The target is a DUF1566 domain-containing protein from Gammaproteobacteria, and the sequence here may be only one domain of it.

Target sequence: MTSRSVFSFMVGMLLLASASAQTITPNITNEWPNERYTDHNDGTVTDTATGLMWAKCSLGQTGADCSTGSATTMYWQAALEAASNATLAGHSDWRLPNIKELTSLAALDRYSPAINSTVFPNTPSSFFWSSSPDASSSFGAWGVNFNYGYNSGYILRSGDNRVRLVRSSQ

The site is rich in tyrosine. Strands supply the target's Phe127, Asn145, Tyr150 and Ser152, while loops supply Leu108, Tyr111, Tyr148 and Tyr154. Such a surface offers aromatic faces to pack against and polar groups for hydrogen bonds.

The binder is a minibinder of 80 residues.

Starting binder: DNSELMFIFDMAFQEREKKYPDEKMTADEAVEFFRKVIKENGLDVSEERIEKFREILEAAGKEKYSKDELMLALRDLVNQ

The predicted pose of the binder on its target:
Amino acid sequence: MTSRSVFSFMVGMLLLASASAQTITPNITNEWPNERYTDHNDGTVTDTATGLMWAKCSLGQTGADCSTGSATTMYWQAALEAASNATLAGHSDWRLPNIKELTSLAALDRYSPAINSTVFPNTPSSFFWSSSPDASSSFGAWGVNFNYGYNSGYILRSGDNRVRLVRSSQ
Amino acid sequence: DNSELMFIFDMAFQEREKKYPDEKMTADEAVEFFRKVIKENGLDVSEERIEKFREILEAAGKEKYSKDELMLALRDLVNQ
């Protein structure tokens, strides 16, 4: 009854759920295949469709499968600061993605989570912050819901949401 | 806008699930809930769109729909 057994029973779904919980939606072309991404095996992934480099794990998670630690939640201003202060894989130019960049990761042919979970394993099925403020309000900012792959500017800046780091490579 | 519809419905369904955990809805019940959420939030959603939502659910052919199935139907609607 080691940690593996606890994974199997406690969440029923934690480790095996991350691989088996992602549900494919049959009527949408897979524009997020494994081949689109280059895993550098140093905690970073390049999306060849956009040229952007992403942290493989959500902020707060580590390891090759992102199973160590947990994805940190924080309010919007804290997310901006945490991203700008991050050092990962020898880079210090990490940032919070803008809404267009973050939306490009949302894989609409699947859900729970709506992301390529082979490339970005153990991604929470929750909101992630973008750096884009909601221009129509003083209290909202844009994010992407990775449970269903939609974006929204209705997310209160005071709310706690997750972070995936991005940088412009090259 | 369409992203606001997705967000508001997602939040409303999560609130409903707190009161009625794992309770599925028929297409009629889902449409009624959709109308209720629209009204309560002052959203501008046409009857044509509400009818399209019903058509998406009926095309799936299930007796009852989970929260996830309803959210995916709404996503189909807003991406049309």

In the starting model, two binder helices make the contacts. On helix 1, Glu4 and Phe7 meet the target's Tyr154, Met6 packs on Tyr150, and Asp10 hydrogen-bonds to Asn145 and Tyr150. On helix 4, Asp68 and Met71 meet Tyr148, Leu72 packs on Tyr111, and Arg75 hydrogen-bonds to the backbone of Leu108 and Tyr148.

Nobody has measured binding here: structures and outcomes alike are computed by a structure prediction model. Each round changes the best design so far, called the template, and is compared with it.

Problem: Round one makes p.Leu72Lys, in helix 4 of the binder. Can a long, charged side chain stand in for leucine here?

Solution: No; the mutation comes out far behind in the prediction, and the template stays as it is. Leu72 packs on the target's Tyr111, and with lysine the model finds no arrangement it trusts. A likely reason is that a charged group is a poor substitute for a greasy one against an aromatic ring.

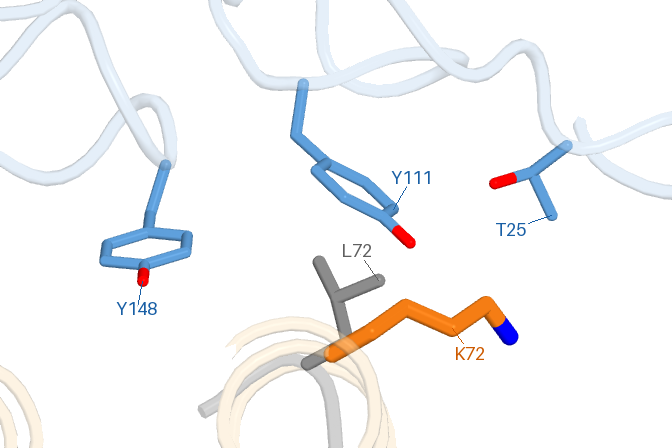
Close-up of p.Leu72Lys, with the old side chain gray, the new one orange and the target's Thr25, Tyr111 and Tyr148 blue. Each close-up shows one of several predicted models, with close polar atoms joined by dashes; the description keeps to bonds found in a majority of the models.

Problem: Round two combines p.Lys67Arg + p.Asn79Gln, both in helix 4. What do two conservative swaps do?

Solution: They come out level with the template, which is kept. Lys67 has only a slight contact with the target's Tyr148, and Asn79 only a slight one with Leu108. Arginine and glutamine leave both just as slight, although the binder shifts a little. Since each swap preserves charge or polarity, a small effect seems reasonable.

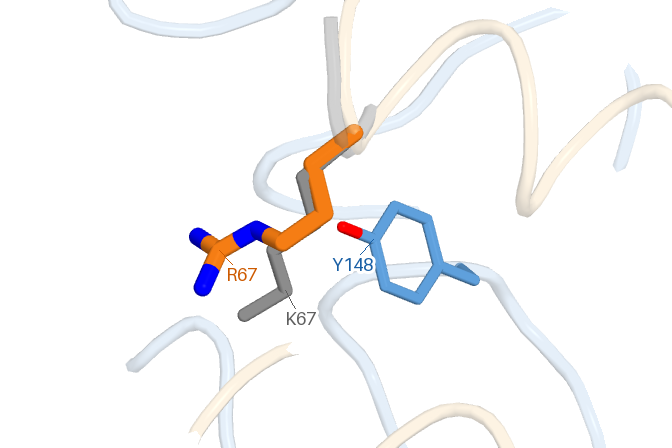
Close-up of p.Lys67Arg beside the target's Tyr148.

Problem: Round three combines p.Met6Arg + p.Ile8Leu on helix 1. How does the helix fare with a charge at 6 and a reshaped greasy residue at 8?

Solution: The pair lands far behind in the prediction, so the template is unchanged. Met6 packs on the target's Tyr150, whereas Ile8 has no lasting contact with the target. With both changed, the model loses its confident placement of the binder. Charge replacing a greasy side chain at 6 is a plausible cause, but the pair doesn't separate the two mutations.

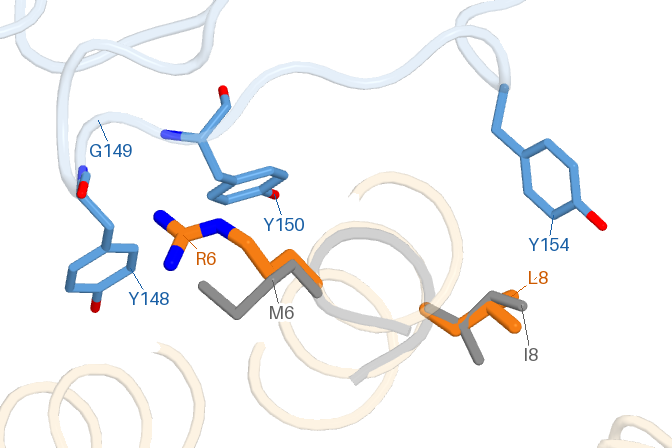
Close-up of p.Met6Arg + p.Ile8Leu, laid onto the earlier design's pose, near the target's Tyr148, Gly149, Tyr150 and Tyr154.

Problem: Round four makes p.Glu69Asp in helix 4, keeping the negative charge on a shorter side chain. Does that small trim matter?

Solution: It does: the mutation comes out ahead in the prediction and becomes part of the template. Residue 69 itself has no lasting contact before or after. The binder shifts, however, and Phe7 now also packs on the target's Tyr150, Lys67 packs on Tyr148, and the Arg75 side chain adds a hydrogen bond to the backbone of Arg110. Asp68 stops packing on Tyr148 but keeps its hydrogen bond there. Why so small a trim moves the binder isn't clear from the contacts.

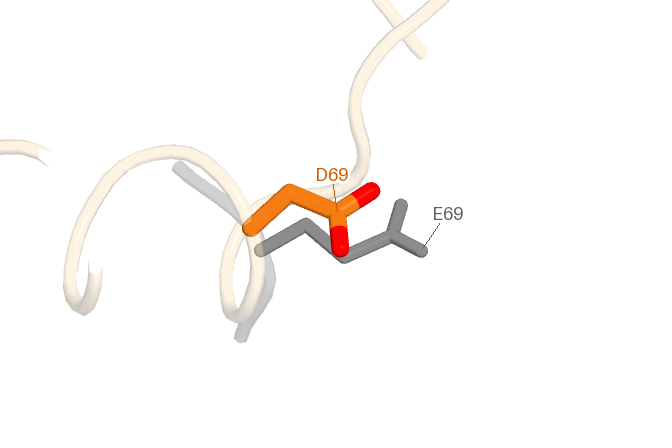
Close-up of p.Glu69Asp, with no target residue near enough to be drawn.

Problem: Round five combines p.Asp10Glu on helix 1 with p.Leu72Lys on helix 4. What happens when an acid is lengthened and a leucine becomes charged?

Solution: The pair falls far behind in the prediction, and the template stands. Asp10 packs on the target's Tyr148 and Tyr150 and hydrogen-bonds to Tyr150, while Leu72 packs on Tyr111. Neither contact can be followed in the variant, which has no trusted pose. Because p.Leu72Lys does as badly alone in round one, it may account for this result, and p.Asp10Glu remains unjudged.

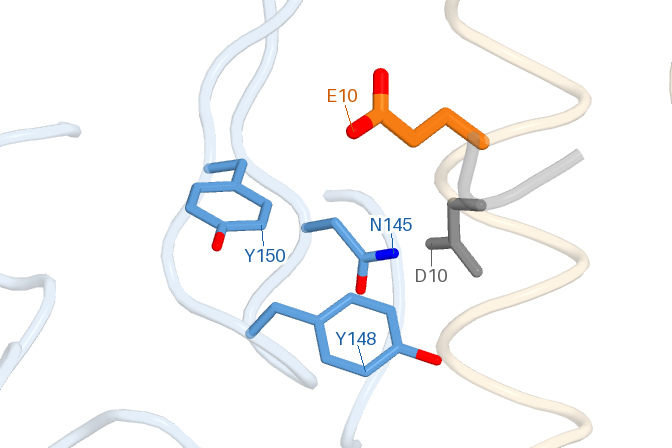
Close-up of p.Asp10Glu beside the target's Asn145, Tyr148 and Tyr150.

Problem: Round six combines p.Met6Arg on helix 1 with p.Asn79Phe near the end of helix 4. Where does an added charge at one end and an added ring at the other leave the design?

Solution: Far behind in the prediction, with the template retained. Met6 packs on the target's Tyr150 and Asn79 lightly touches Leu108; the variant gives no dependable placement for either. Arginine at 6 is common to this round and round three, which makes it the likelier culprit, though it is never tested alone.

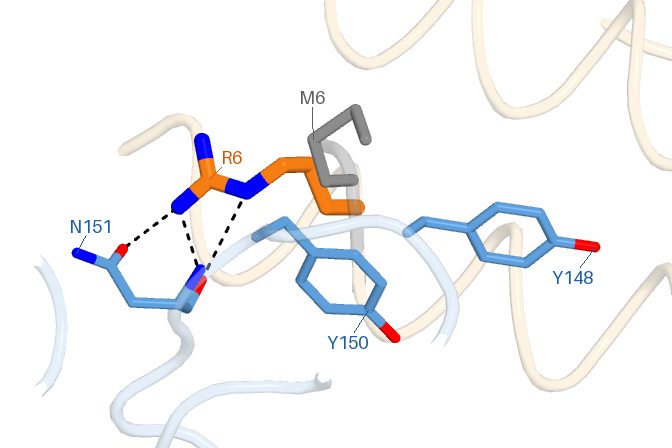
Close-up of p.Met6Arg beside the target's Tyr148, Tyr150 and Asn151.

Problem: Round seven combines p.Phe7Tyr on helix 1 with p.Asp68Pro on helix 4. Does the interface accept a hydroxyl on one ring and the loss of an acid?

Solution: It comes out about even with the template, which is not replaced. Tyr7 still packs on the target's Phe127, Ser152 and Tyr154 but loses Tyr150. Pro68 packs on Tyr111 and Tyr148, giving up the hydrogen bond Asp68 makes to Tyr148. Arg75 also loses its bond to the backbone of Arg110. Tyrosine remains a large aromatic, which may be why most of the packing at 7 survives.

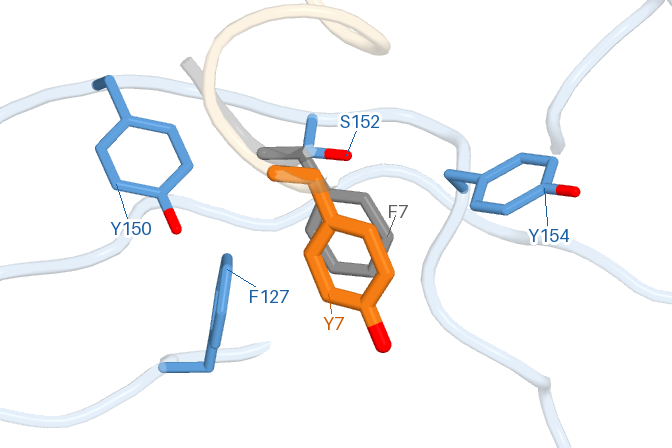
Close-up of p.Phe7Tyr beside the target's Phe127, Tyr150, Ser152 and Tyr154.

Problem: Round eight combines p.Glu4Trp on helix 1 with p.Asp68Glu on helix 4. Is a big ring at 4, with a longer acid at 68, a good exchange?

Solution: The pair comes out behind in the prediction and isn't carried forward. Glu4 both packs on and hydrogen-bonds to the target's Tyr154; Trp4 only packs. Glu68 still packs on Tyr111 but loses the hydrogen bond to Tyr148, and Lys67 no longer packs there either. Lost polar contacts are a reasonable explanation, shared between two mutations.

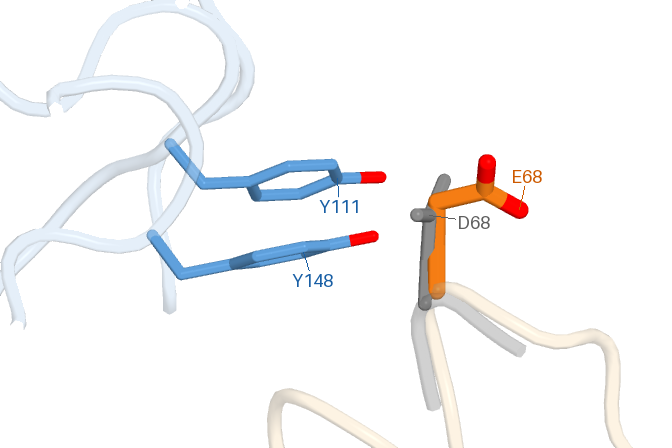
Close-up of p.Asp68Glu beside the target's Tyr111 and Tyr148.

Problem: Round nine combines p.Asp1Glu, in the loop at the start of the binder, with p.Asp68Glu. How do two lengthened acids compare with the template?

Solution: They finish roughly level, and the template remains. Residue 1 has no lasting contact either way. Glu68 again loses its hydrogen bond to the target's Tyr148, and Lys67 its packing there. This time Glu4 gains contact with Ser152, including a hydrogen bond, and another bond to the backbone of Gly153. Those polar gains may offset the losses.

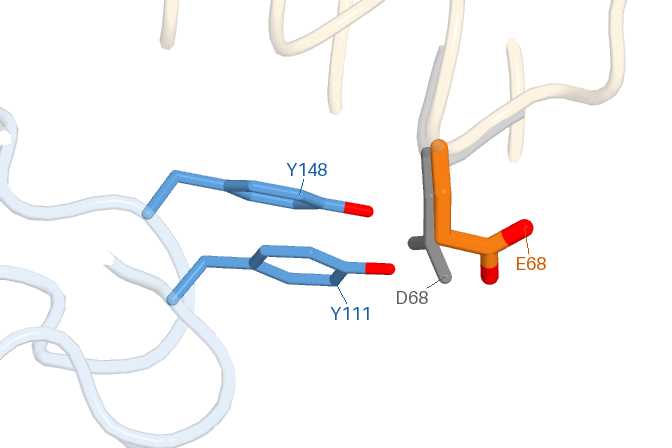
Close-up of p.Asp68Glu beside the target's Tyr111 and Tyr148, here in the round with p.Asp1Glu.

Problem: Round ten combines p.Met6Val + p.Phe7Val, neighbors on helix 1. Are smaller greasy side chains enough?

Solution: Together they come out behind in the prediction, leaving the template in place. Val6 still packs on the target's Tyr150, but Val7 reaches only Tyr154, where Phe7 also covers Phe127, Tyr150 and Ser152. Ser3 gains contacts with Ser152 and Gly153, while Asp10 and Lys67 lose packing on Tyr148 and Arg75 loses its bond to the backbone of Arg110. Reduced greasy surface may be to blame, but the pair leaves the shares unknown.

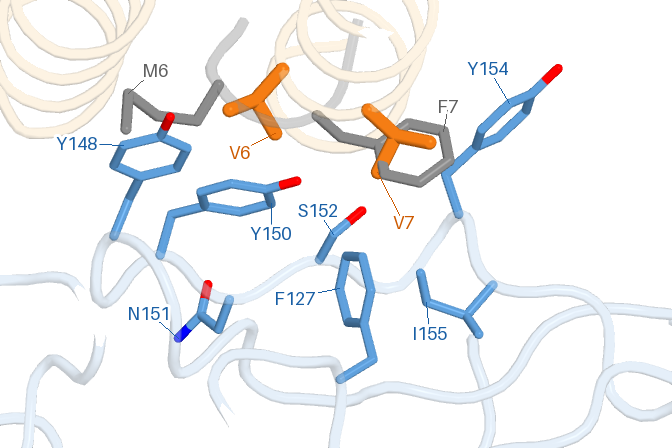
Close-up of p.Met6Val + p.Phe7Val near the target's Phe127, Tyr148, Tyr150, Asn151, Ser152, Tyr154 and Ile155.

Problem: Round eleven combines p.Phe7Arg on helix 1 with p.Met71Leu on helix 4. What follows from a charge at 7 and a reshaped greasy residue at 71?

Solution: The result is far behind in the prediction, and the template holds. Phe7 packs on four target residues, Phe127, Tyr150, Ser152 and Tyr154, and Met71 packs on Tyr148. The variant has no reliable pose in which to trace them. Replacing an aromatic ring with a charge is the more drastic change, so it is the likelier cause, though not an isolated one.

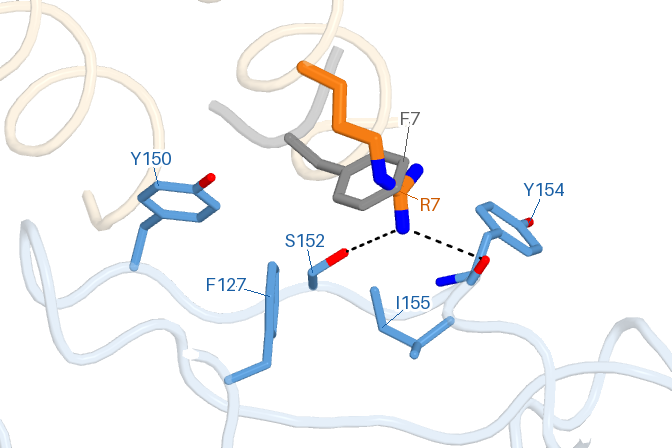
Close-up of p.Phe7Arg near the target's Phe127, Tyr150, Ser152, Tyr154 and Ile155.

Problem: Round twelve combines p.Asp10Glu + p.Asp68Glu, lengthening an acid on each contact helix. Does keeping the charge keep the fit?

Solution: Not in this pairing, which drops far behind in the prediction; the template is kept. Glu10 hydrogen-bonds to the target's Asn145 and Tyr150 and packs on Tyr148, but no longer packs on Tyr150. Glu68 loses its bond to Tyr148, as before. These modest changes don't explain so large a drop. Since p.Asp68Glu comes out level beside p.Asp1Glu, suspicion leans toward position 10 or the combination.

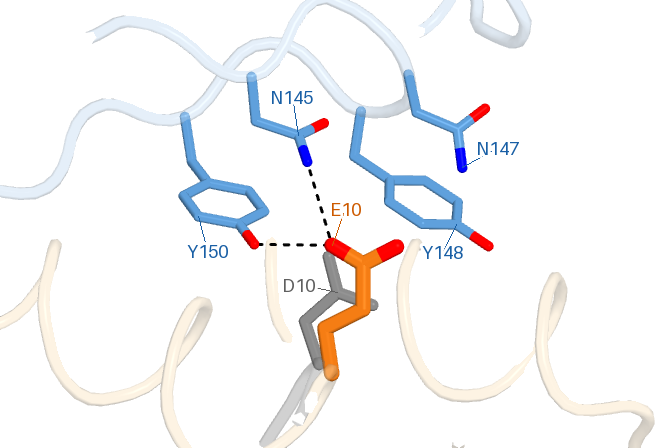
Close-up of p.Asp10Glu near the target's Asn145, Asn147, Tyr148 and Tyr150.

Problem: Round thirteen combines p.Asp1Ser in the opening loop with p.Lys67Asn in helix 4. What does removing a charge at each place do?

Solution: The pair comes out ahead in the prediction, and both mutations enter the template. Residue 1 has no lasting contact before or after. Lys67 packs on the target's Tyr148, and Asn67 keeps only a trace of that contact. The contacts therefore don't explain the gain, nor which mutation brings it.

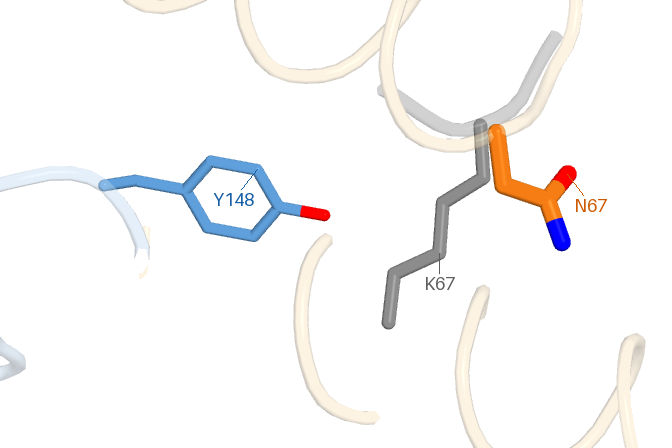
Close-up of p.Lys67Asn beside the target's Tyr148.

Problem: Round fourteen combines p.Asp76Trp + p.Asn79Leu near the end of helix 4. How does the design respond when two polar residues turn greasy?

Solution: It moves ahead in the prediction, and the pair joins the template. Asp76 only grazes the target's Ile28, whereas Trp76 packs on Thr25 and Ile28. Asn79 has a slight contact with Leu108, and Leu79 packs on it properly. Tyr65 and Asp69 also begin to pack on Ile24. Greasy side chains meeting greasy target residues are a sensible explanation, with the credit shared.

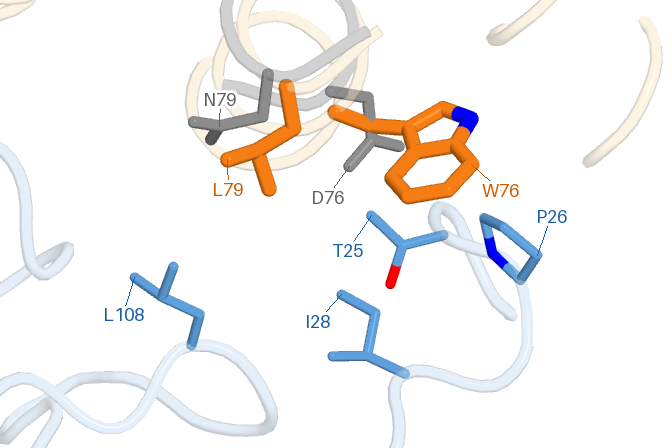
Close-up of p.Asp76Trp + p.Asn79Leu near the target's Thr25, Pro26, Ile28 and Leu108.

Problem: Round fifteen combines p.Phe7Val on helix 1 with p.Gly61Ser in a loop. Can the template do without its ring at 7?

Solution: The variant comes out about level, so the template isn't replaced. Val7 keeps only the target's Tyr154. Glu4 loses its hydrogen bond to Tyr154, Arg75 its bond to the backbone of Arg110, and Leu79 its packing on Leu108. Ser3 gains bonds to Ser152 and the backbone of Gly153. Residue 61 has no lasting contact. Ser3 makes the same gains in round ten, which falls behind, so the contacts don't settle why this round holds level.

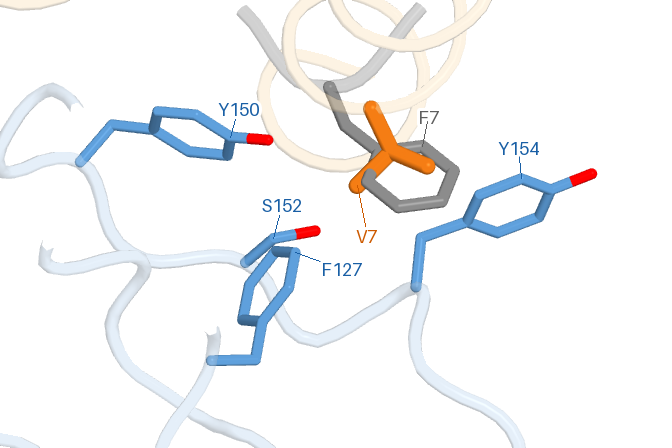
Close-up of p.Phe7Val beside the target's Phe127, Tyr150, Ser152 and Tyr154.

Problem: Round sixteen combines p.Glu4Tyr on helix 1 with p.Ala60Met on helix 3. What do two larger side chains do to the fit?

Solution: They put the design behind in the prediction, and the template stays. Tyr4 packs on the target's Tyr154 without the hydrogen bond Glu4 makes. Ala60 packs on Ile24, but Met60 does not, and Tyr65 and Asp69 lose Ile24 too as the binder shifts. Methionine's extra bulk may disturb that small patch, though position 4 changes as well.

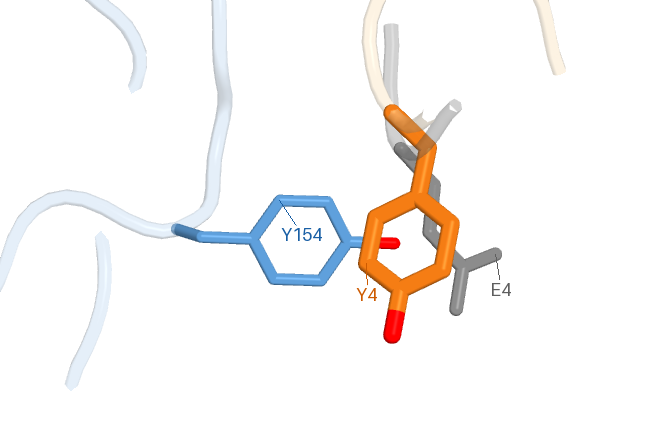
Close-up of p.Glu4Tyr beside the target's Tyr154.

Problem: Round seventeen combines p.Tyr65Met, in the loop before helix 4, with p.Leu79Ala. Are a flexible side chain and a tiny one adequate at these places?

Solution: As a pair they come out behind in the prediction, and the template is unchanged. Tyr65 packs on the target's Ile24 and Leu79 on Leu108; neither replacement keeps a lasting contact. Asp69 also loses Ile24, and Trp76 loses Thr25. Alanine is probably too small to fill leucine's place, but the round doesn't divide the blame.

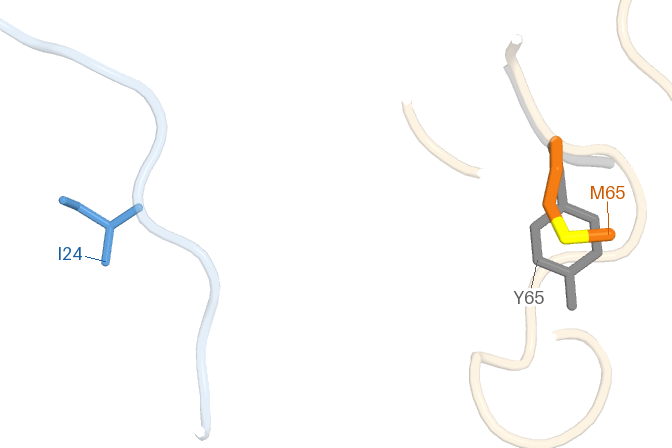
Close-up of p.Tyr65Met beside the target's Ile24.

Problem: Round eighteen combines p.Met71Thr + p.Leu79Phe in helix 4. How do a smaller, more polar residue at 71 and a ring at 79 perform?

Solution: The pair comes out far behind in the prediction and is not adopted. Thr71 still packs on the target's Tyr148, but Phe79 packs on Tyr150 instead of Leu108. The binder shifts: Leu72 gains Tyr148, while Phe7 loses Tyr150, and Tyr65 and Asp69 lose Ile24. The larger ring may not fit where leucine does, though the mutation at 71 could contribute.

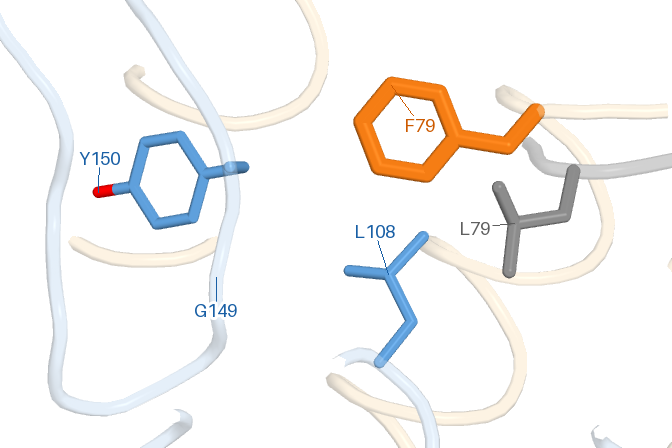
Close-up of p.Leu79Phe near the target's Leu108, Gly149 and Tyr150.

The overall best is the template set in round fourteen, carrying p.Asp1Ser + p.Lys67Asn + p.Glu69Asp + p.Asp76Trp + p.Asn79Leu. It comes out far ahead of the starting design in the prediction, with a confidently modelled interface.

Final binder: SNSELMFIFDMAFQEREKKYPDEKMTADEAVEFFRKVIKENGLDVSEERIEKFREILEAAGKEKYSNDDLMLALRWLVLQ

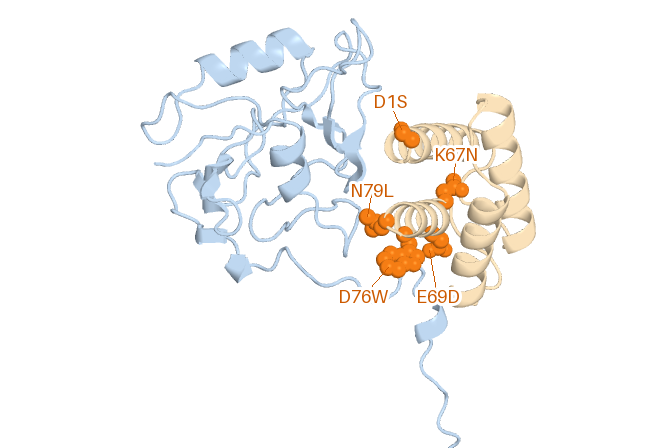
The whole final complex, target pale blue and binder pale orange, with the side chains that differ from the start as orange spheres.

What this target wants, as far as the predictions favor anything, is a greasy and aromatic surface edged with well-placed polar groups. On helix 1, position 6 favors an uncharged, greasy side chain against the target's Tyr150; both rounds with arginine there fail badly, though always in company. Position 7 favors phenylalanine for its broad contact, yet tyrosine and even valine can hold level, so the firmer advice is to avoid a charge. Glutamate at 4 pairs packing with a hydrogen bond to Tyr154, and both aromatic replacements come out behind alongside other mutations. Aspartate at 10 is best left alone, since the longer acid appears only in pairs that do badly.

On helix 4, leucine at 72 has the clearest case: lysine fails even by itself. Position 68 is more forgiving, as proline and glutamate can each come out level. Arg75 is never mutated, but its bonds to the target's loop backbone argue for keeping it. At the helix end, tryptophan at 76 and leucine at 79 suit Thr25, Ile28 and Leu108, while alanine and phenylalanine at 79 appear in losing pairs. Around Ile24, the predictions favor keeping Ala60 and Tyr65. Finally, the gain from p.Glu69Asp, a residue without target contact of its own when it is introduced, shows that a mutation can matter through the way the whole binder settles.